# Reshaping an antibody against desulfoferrodoxin

Our target was desulfoferrodoxin from Syntrophotalea carbinolica: MAEKLEVYKCELCGNIVEVLHGGAGELVCCGKPMNLLNENTVDAAKEKHVPVIEKTNDGIIVKVGSVAHPMEEKHFIQWIELIANGKAYRQHLSPGDKPEACFPLITGPLKVREYCNLHGLWSSEG

We started from this antibody Fv, its heavy (H:) and light (L:) chains each numbered sequentially: VH: EVQLVQSGAEVKKPGESLKISCKGSGYTSTDPVIAWVRQMPGKGLEWMGMILIALGVTRYSPSFQGQVTISADKSITTAYLQWSSLKASDTAMYYCARRDADAKHLEDYWGQGTLVTVSS VL: DIVMTQTPLSSPVTLGQPASISCRSSQSLVTPSGSNWLSWLQQRPGQPPRLLIYKASNRSSGVPDRFSGSGAGTDFTLKISRVEAEDVGVYYCMQTLQVRDTFGGGTKVEIK

Predicted starting complex, target first:
């Protein structure tokens, strides 16, 4: 059963979806069940993928990661997402952008995620 | 009604090239996936690879990567399986197969098969 | 690759009697939604394969109700409640979870 905030990808066509509401049905694309992207499970450099949360007086900065991730046409961070207080914020990124995003100042527990087009979904909490 | 019609049987010599076809009709889906499956004489079924016809995306079994080329002509909904240089060990029946899936159903459709015989 | 193992290799049966075919996968075939992406194919002599069962237990269109599939996870069974002459052939299980389908080795059903 799909659950809210889960991210699924079709391995054939590359469609990526994020679940807004979990229903009883199965997500199917290109004749196959879509793959659930598990956070922090791909064997790749953690220092370049685990997002880092920096809280400032003016807001929250999320950087990917403690060592800046490449932002190249074939290898880049596609988006950074912050989830807090019943809200989801998403910054889409393009090759050539800095691998970071700025979000409003938010109090309380934070969850952030980023998606690398080669190395999958990664997350941290703050 | 979905149908997959394959090209006719082939008798070839080692070293010759060959391209066999699988033409689909009756599809309700806009993005057909066609798989190629080998069955050697007296043996079971082997998945060779597939193509997503609309995008030209291919995937190969490791055993067949570099051994065959899968391609398609989107305009006539036809998939192809091609050898640049046949070997006697390529003698087999070759099937194409198509899977249609929607929210409730999964159905497979199989072509009639193309017998390829490679002998000196 | 997910390895599919079928037993028995051959199943001679008396007309009208049941037949049972087992299939085991090296990895679970269940998705997060709870469905099992396992199919059963029938290949009659001289014919291409034909889908009998999909998602472990669903009969394909036109398949008689004497065919049934069961199981979950890594262990699956195809049953023929009363074998008829036209049921002679080779039966394959197939996992359809991954992009690359993989097949069991086949089980030959024949009338003794």
């Amino acid at each position: 059963m799909a659950e809210k905030l889960e991210v699924y990808k079709c391995e054939l066509c590359g469609n990526i979806v994020e679940v807004l509401h979990g229903g009883a049905g199965e997500l199917v694309c290109c004749g196959k069940p879509m793959n659930l992207l598990n956070e922090n499970t791909v064997d790749a450099a953690k220092e370049k993928h685990v997002p880092v949360i920096e809280k400032t007086n003016d807001g929250i900065i999320v950087k990917v990661g403690s060592v800046a991730h490449p932002m190249e046409e074939k290898h880049f961070i596609q988006w950074i997402e912050l989830i807090a207080n019943g809200k989801a914020y998403r910054q889409h990124l393009s090759p050539g952008d800095k691998p970071e995003a700025c979000f409003p100042l938010i109090t309380g527990p934070l969850k952030v995620r980023e998606y690398c087009n080669l190395h999958g979904l990664w997350s941290s909490e703050g | 009604e979905v149908q997959l019609v394959q090209s006719g049987a082939e008798v070839k010599k080692p070293g010759e090239s060959l391209k066999i076809s699988c033409k689909g009709s009756g599809y309700t889906s806009t993005d057909p996936v066609i798989a190629w499956v080998r069955q050697m004489p007296g043996k079971g079924l082997e998945w060779m690879g597939m193509i997503l016809i609309a995008l030209g995306v291919t995937r190969y079994s490791p055993s067949f990567q570099g051994q065959v080329t899968i391609s398609a002509d989107k305009s006539i909904t036809t998939a192809y399986l091609q050898w640049s240089s046949l070997k006697a060990s390529d003698t087999a029946m070759y099937y194409c197969a198509r899977r249609d899936a929607d929210a409730k159903h999964l159905e497979d459709y199989w072509g009639q098969g193309t017998l390829v015989t490679v002998s000196s | 690759d997910i390895v599919m193992t079928q037993t028995p290799l051959s199943s001679p049966v008396t007309l009208g009697q049941p037949a049972s075919i087992s299939c085991r996968s090296s990895q679970s075939l269940v998705t997060p939604s709870g469905s099992n992406w396992l199919s059963w194919l029938q290949q009659r002599p001289g014919q291409p394969p034909r889908l009998l069962i999909y998602k472990a237990s669903n009969r394909s269109s036109g398949v008689p109700d004497r065919f049934s599939g069961s199981g979950a996870g890594t262990d699956f069974t195809l049953k023929i409640s009363r074998v008829e002459a036209e049921d002679v052939g080779v039966y394959y299980c197939m996992q359809t979870l991954q992009v690359r389908d993989t097949f069991g080795g086949g089980t030959k059903v024949e009338i003794k």

Every structure and effect here came from comparing computer predictions, and none was measured.

## 1. L:Thr31 and L:Asp101

With histidine in place of L:Thr31 and tryptophan in place of L:Asp101, predicted affinity fell sharply. The CDR-L1 threonine had hydrogen-bonded to target Glu26, and the CDR-L3 aspartate had formed a salt bridge with target Lys32. No reliable complex emerged to show which replacement did the damage.

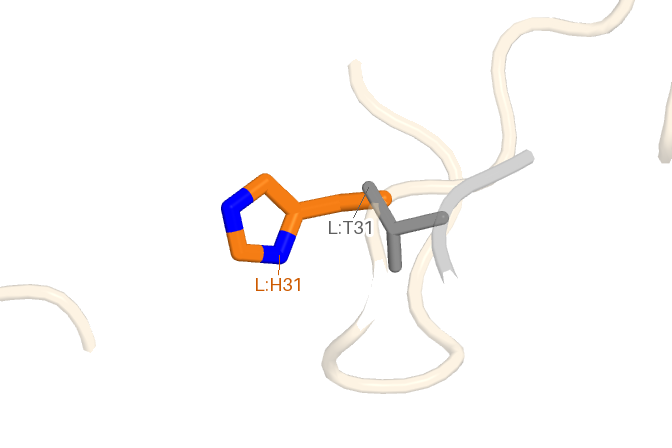
Histidine in place of L:Thr31, old binder overlaid on the new pose, with the old side chain gray, the new orange, and target residues (blue elsewhere) too distant to draw. Throughout, dashed lines are the polar contacts of just the one model drawn; the text counts only contacts that most of the models share.

## 2. L:Ser35 and L:Trp37

Histidine in place of L:Ser35 and phenylalanine in place of L:Trp37, both in CDR-L1, left predicted affinity about level. Histidine kept the hydrogen bond to target Glu26 and added one to the Ala24 backbone. Phenylalanine, lacking a donor, lost tryptophan's bond to Glu26, along with its Val28 contact. Perhaps gain and loss cancelled; neither replacement was kept.

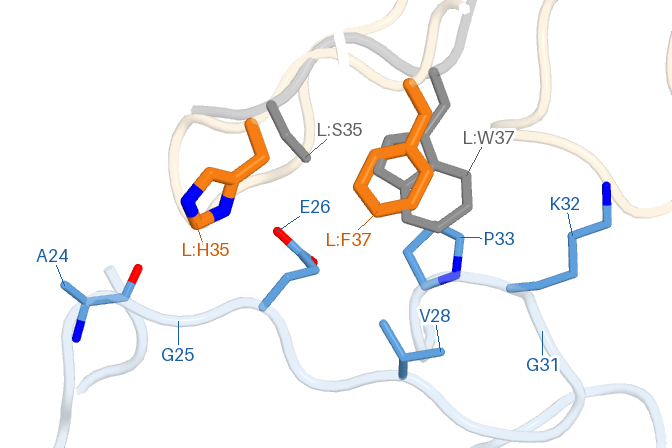
Histidine in place of L:Ser35 and phenylalanine in place of L:Trp37, near target Ala24, Glu26 and Pro33.

## 3. L:Val99

Aspartate in place of L:Val99, in CDR-L3, made predicted affinity rise. Both side chains rested against target Leu12, so the contacts did not explain the gain. This candidate became the running best.

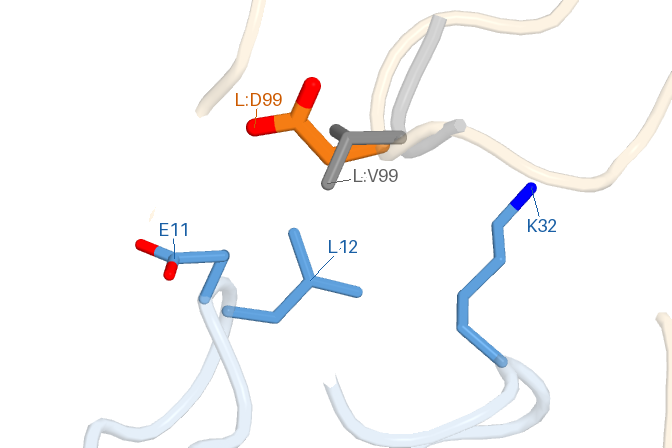
Aspartate in place of L:Val99, beside target Glu11, Leu12 and Lys32.

## 4. L:Ser35 and L:Asp101

Next came histidine in place of L:Ser35 and tryptophan in place of L:Asp101, and predicted affinity plunged. The antibody could not be placed with confidence. Since this histidine had been tolerated earlier, suspicion fell on tryptophan, which could not preserve the salt bridge to target Lys32.

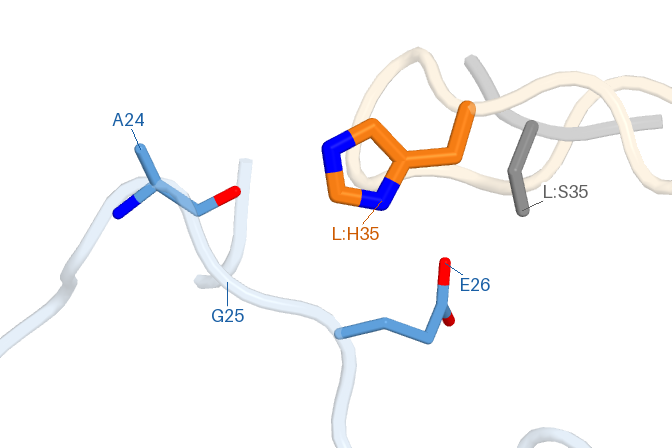
Histidine in place of L:Ser35, with target Ala24, Gly25 and Glu26.

## 5. L:Thr31 and L:Thr96

Tyrosine in place of L:Thr31, with glutamate in place of L:Thr96, brought a steep fall in predicted affinity. L:Thr31 had bonded to target Glu26 and touched Pro33, while L:Thr96 had held target Lys32 through its backbone. Tyrosine may have been too bulky, but the new pose was too uncertain to tell.

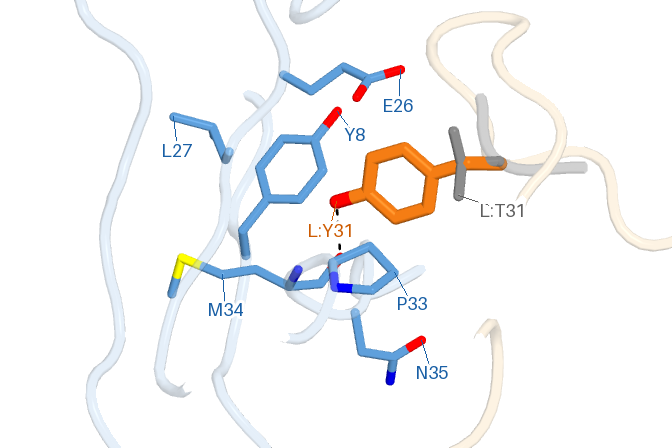
Tyrosine in place of L:Thr31, near target Tyr8, Glu26 and Pro33.

## 6. L:Trp37, L:Gln98, L:Asp99 and L:Asp101

This candidate put lysine in place of L:Trp37, leucine in place of L:Asp99, and tryptophan in place of both L:Gln98 and L:Asp101. Predicted affinity fell far, leaving no trustworthy pose. The aromatic ring spanning target Glu26, Val28, Lys32 and Pro33 was gone, as was Lys32's acidic partner, but no single cause could be isolated.

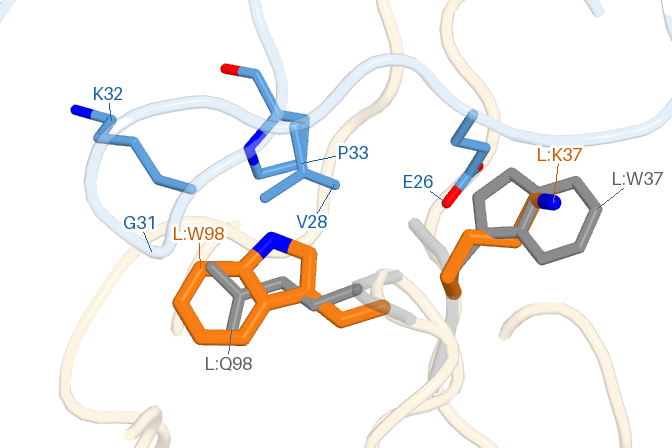
Lysine in place of L:Trp37 and tryptophan in place of L:Gln98, old binder overlaid on the new pose, near target Glu26 and Lys32.

## 7. H:Val57

Isoleucine in place of H:Val57, in CDR-H2, hardly moved predicted affinity. Valine had only grazed target Leu12. The larger isoleucine reached target Cys13, but H:Leu55 lost its own contact there, suggesting an even trade. Valine stayed.

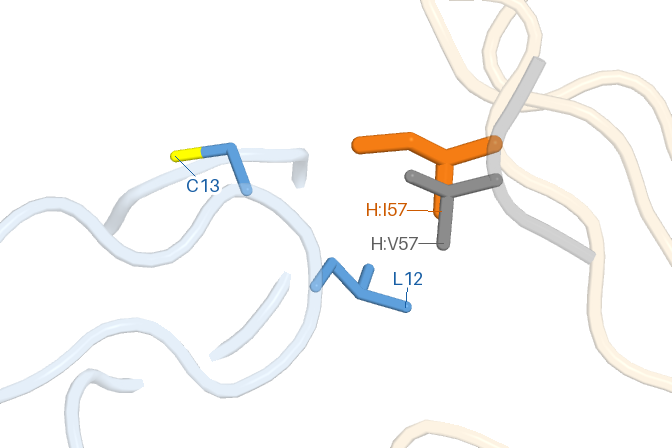
Isoleucine in place of H:Val57, beside target Leu12 and Cys13.

## 8. H:Ala103

With serine in place of H:Ala103, in CDR-H3, predicted affinity held roughly steady. Serine kept alanine's contact with target Glu26 and added Gly25, while contacts elsewhere with target Leu12 and Leu36 slipped away. It was not carried forward.

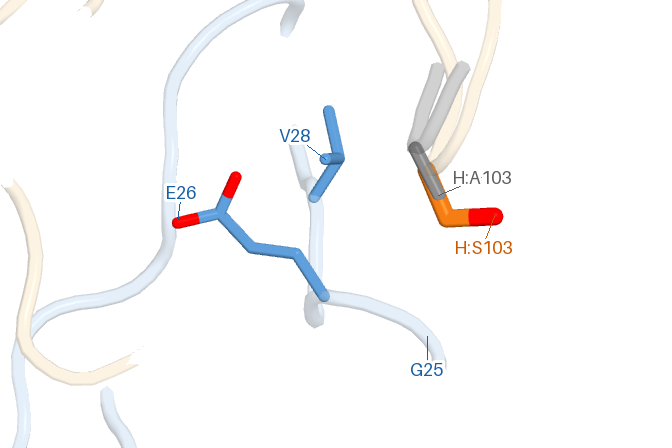
Serine in place of H:Ala103, with target Gly25, Glu26 and Val28.

## 9. H:Val57 and L:Ser35

Tryptophan in place of H:Val57 and asparagine in place of L:Ser35 sent predicted affinity far down. Without a dependable complex, we could only guess: the ring might have crowded the loop around target Leu12, or asparagine might have missed serine's hydrogen bond to target Glu26.

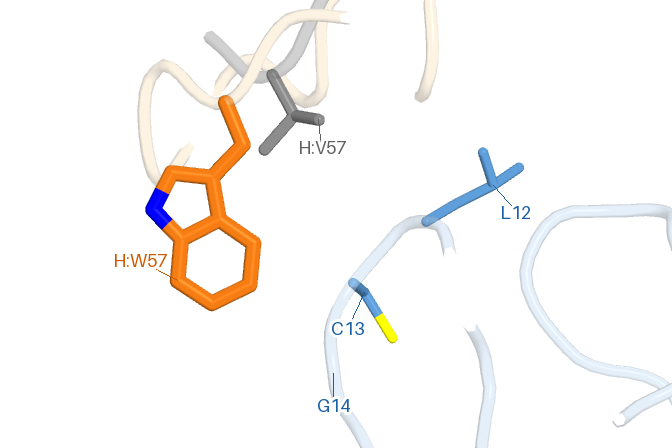
Tryptophan in place of H:Val57, near target Leu12, Cys13 and Gly14.

## 10. H:Val57 and H:Asp102

Tryptophan in place of H:Val57 returned, now with leucine in place of H:Asp102, and predicted affinity fell heavily. The original residues had merely brushed target Leu12 and Val28, respectively. The new arrangement was unresolved, though the recurring tryptophan hinted at limited room in CDR-H2.

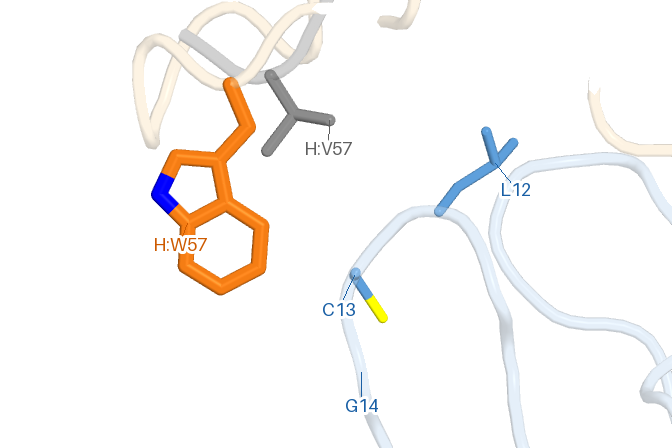
Tryptophan in place of H:Val57, alongside target Leu12, Cys13 and Gly14.

## 11. H:Val33, H:Ala101, L:Ser33 and L:Asp99

Here we had aspartate in place of H:Val33, threonine in place of H:Ala101, leucine in place of L:Ser33 and tryptophan in place of L:Asp99. Predicted affinity fell steeply, with no convincing pose. The originals had met target Cys30, Gly31, Glu26 and Leu12, in that order. Losing serine's hydrogen bond to Glu26 was one plausible cause among several.

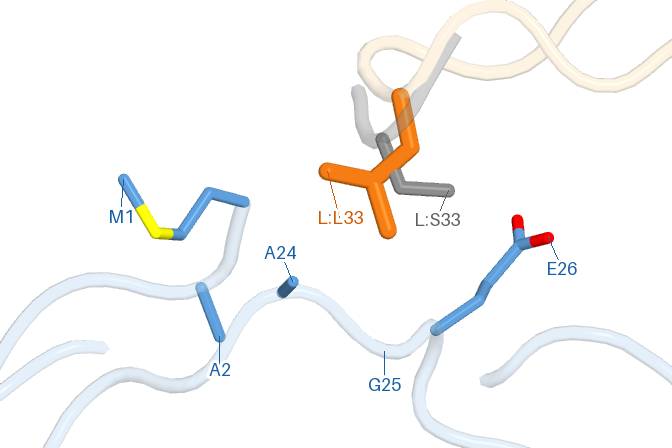
Leucine in place of L:Ser33, near target Met1, Gly25 and Glu26.

## 12. H:Val57 and L:Asp99

With isoleucine in place of H:Val57 and valine in place of L:Asp99, predicted affinity probably fell. Both lay against target Leu12, with isoleucine adding Cys13 and valine Glu11, so broader contact brought no evident benefit. Isoleucine alone had been neutral, making the loss of aspartate the likelier cause.

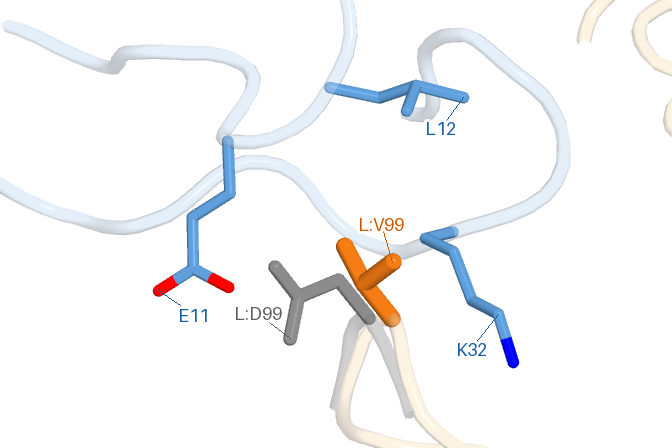
Valine in place of L:Asp99, beside target Glu11, Leu12 and Lys32.

## 13. H:Lys104, L:Thr31, L:Gln98 and L:Asp99

This candidate combined aspartate in place of H:Lys104, serine in place of L:Thr31, lysine in place of L:Gln98 and leucine in place of L:Asp99. Predicted affinity rose slightly. Serine preserved the hydroxyl and its bond to target Glu26, and lysine retained the backbone bond to target Lys32. Leucine touched target Glu11 as well as Leu12, while position H:104 made no lasting contact either way. No replacement could be credited alone, and all four entered the running best.

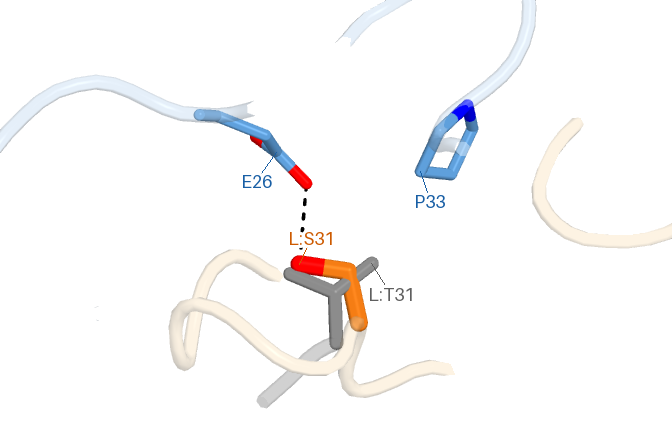
Serine in place of L:Thr31, with target Glu26 and Pro33.

## 14. H:Val33 and L:Ser31

Serine in place of H:Val33, in CDR-H1, and lysine in place of L:Ser31 produced a large fall in predicted affinity. They removed a nonpolar partner for target Leu12 and a hydroxyl partner for Glu26. Lysine's charge suited glutamate, but its length may not have; the unreliable pose left that open.

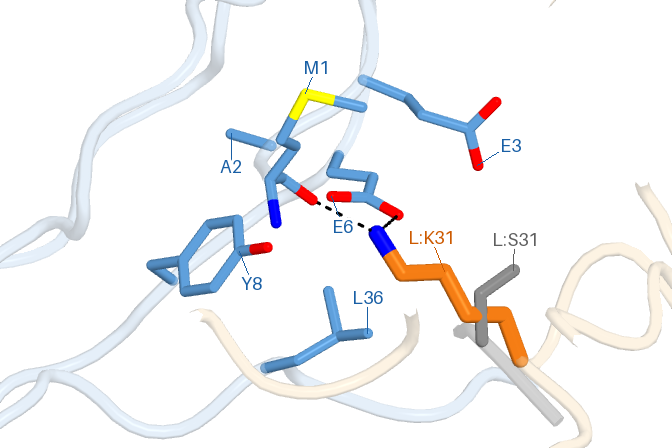
Lysine in place of L:Ser31, old binder overlaid on the new pose, near target Glu3, Glu6 and Tyr8.

## 15. L:Thr96

Glutamate in place of L:Thr96, this time alone, left predicted affinity essentially unchanged. The bond to target Lys32 survived, presumably because it used the binder's backbone. Glutamate was not kept, but its tolerance here pointed toward tyrosine as the trouble in candidate 5.

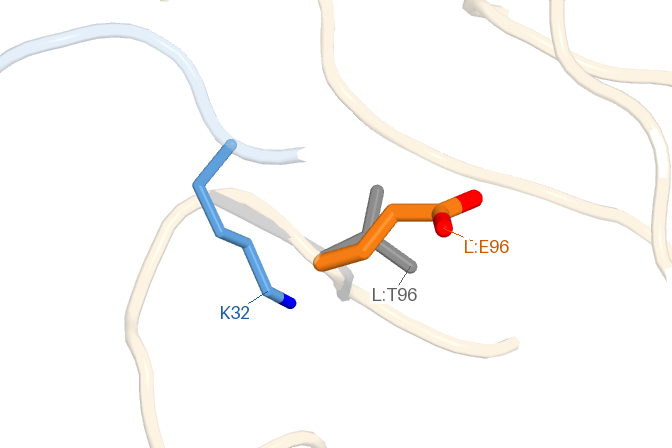
Glutamate in place of L:Thr96, beside target Lys32.

## 16. L:Ser31, L:Pro32, L:Ser33 and L:Leu99

With methionine in place of L:Ser31, L:Pro32 and L:Leu99, plus asparagine in place of L:Ser33, predicted affinity fell drastically. Both serines had bonded to target Glu26, proline had nestled against Tyr8 and Leu36, and leucine against Glu11 and Leu12. No credible complex remained, possibly because CDR-L1 had lost both hydroxyl donors and rigidity.

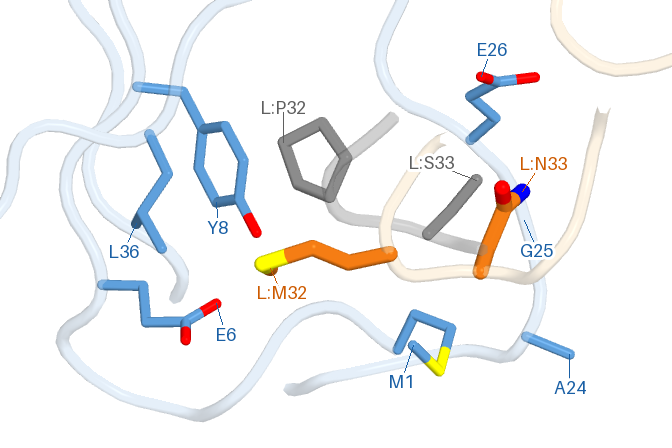
Methionine in place of L:Pro32 and asparagine in place of L:Ser33, near target Tyr8, Glu26 and Leu36.

## 17. H:Arg99 and L:Leu99

Tyrosine in place of H:Arg99 and threonine in place of L:Leu99 gave a small rise in predicted affinity. The CDR-H3 arginine had sat near the likewise positive target Lys32, whereas tyrosine made no persistent contact. Threonine kept leucine's contacts with target Glu11 and Leu12, and L:Lys55 gained a salt bridge to target Glu26. Relief of repulsion may have helped, though neither replacement was tested alone. Both were kept.

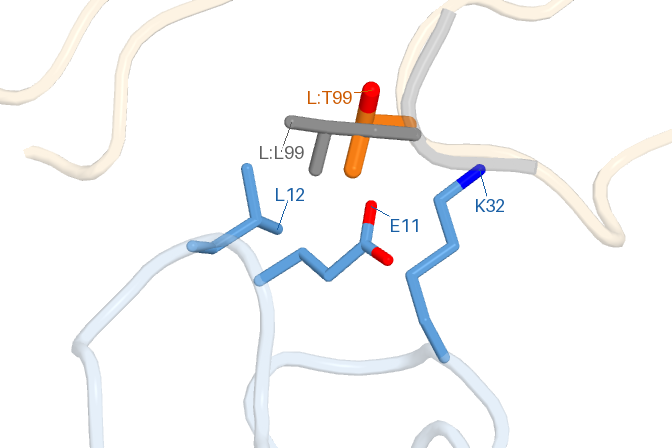
Threonine in place of L:Leu99, with target Glu11, Leu12 and Lys32.

## What the predictions favored

Candidate 17 was best overall, far above the start in predicted affinity, with a moderately confident interface: VH: EVQLVQSGAEVKKPGESLKISCKGSGYTSTDPVIAWVRQMPGKGLEWMGMILIALGVTRYSPSFQGQVTISADKSITTAYLQWSSLKASDTAMYYCARYDADADHLEDYWGQGTLVTVSS VL: DIVMTQTPLSSPVTLGQPASISCRSSQSLVSPSGSNWLSWLQQRPGQPPRLLIYKASNRSSGVPDRFSGSGAGTDFTLKISRVEAEDVGVYYCMQTLKTRDTFGGGTKVEIK

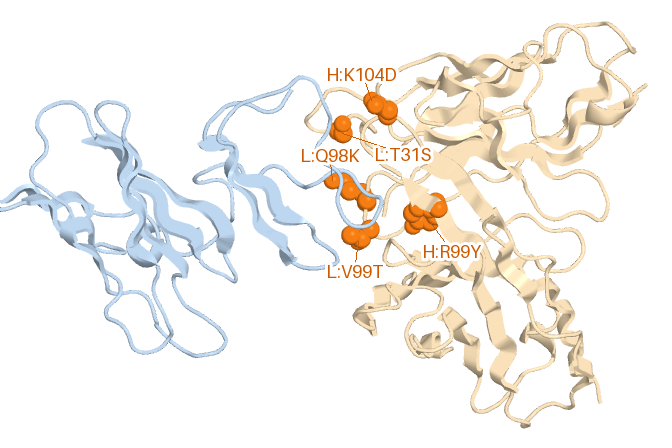
The final complex, target pale blue and binder pale orange, with side chains differing from the start as orange spheres.

It carried H:Tyr99, H:Asp104, L:Ser31, L:Lys98 and L:Thr99.

Around target Glu26, the predictions favored small hydroxyl donors at L:31, L:33 and L:35, with tryptophan at L:37, although histidine at L:35 paired with phenylalanine at L:37 was tolerated. At target Lys32, they favored aspartate at L:101, backbone bonds from the more permissive L:96 and L:98, and perhaps an uncharged H:99. Nonpolar H:Met50, H:Leu52 and H:Leu55 covered target Leu12, Cys30 and Cys13. At L:99, aspartate beat valine, while leucine and threonine also appeared in improved candidates.

The predictions argued against bulky residues at L:31, tryptophan at L:101 or H:57, and extensive rewriting of CDR-L1, though each of those warnings came from replacements made in combination.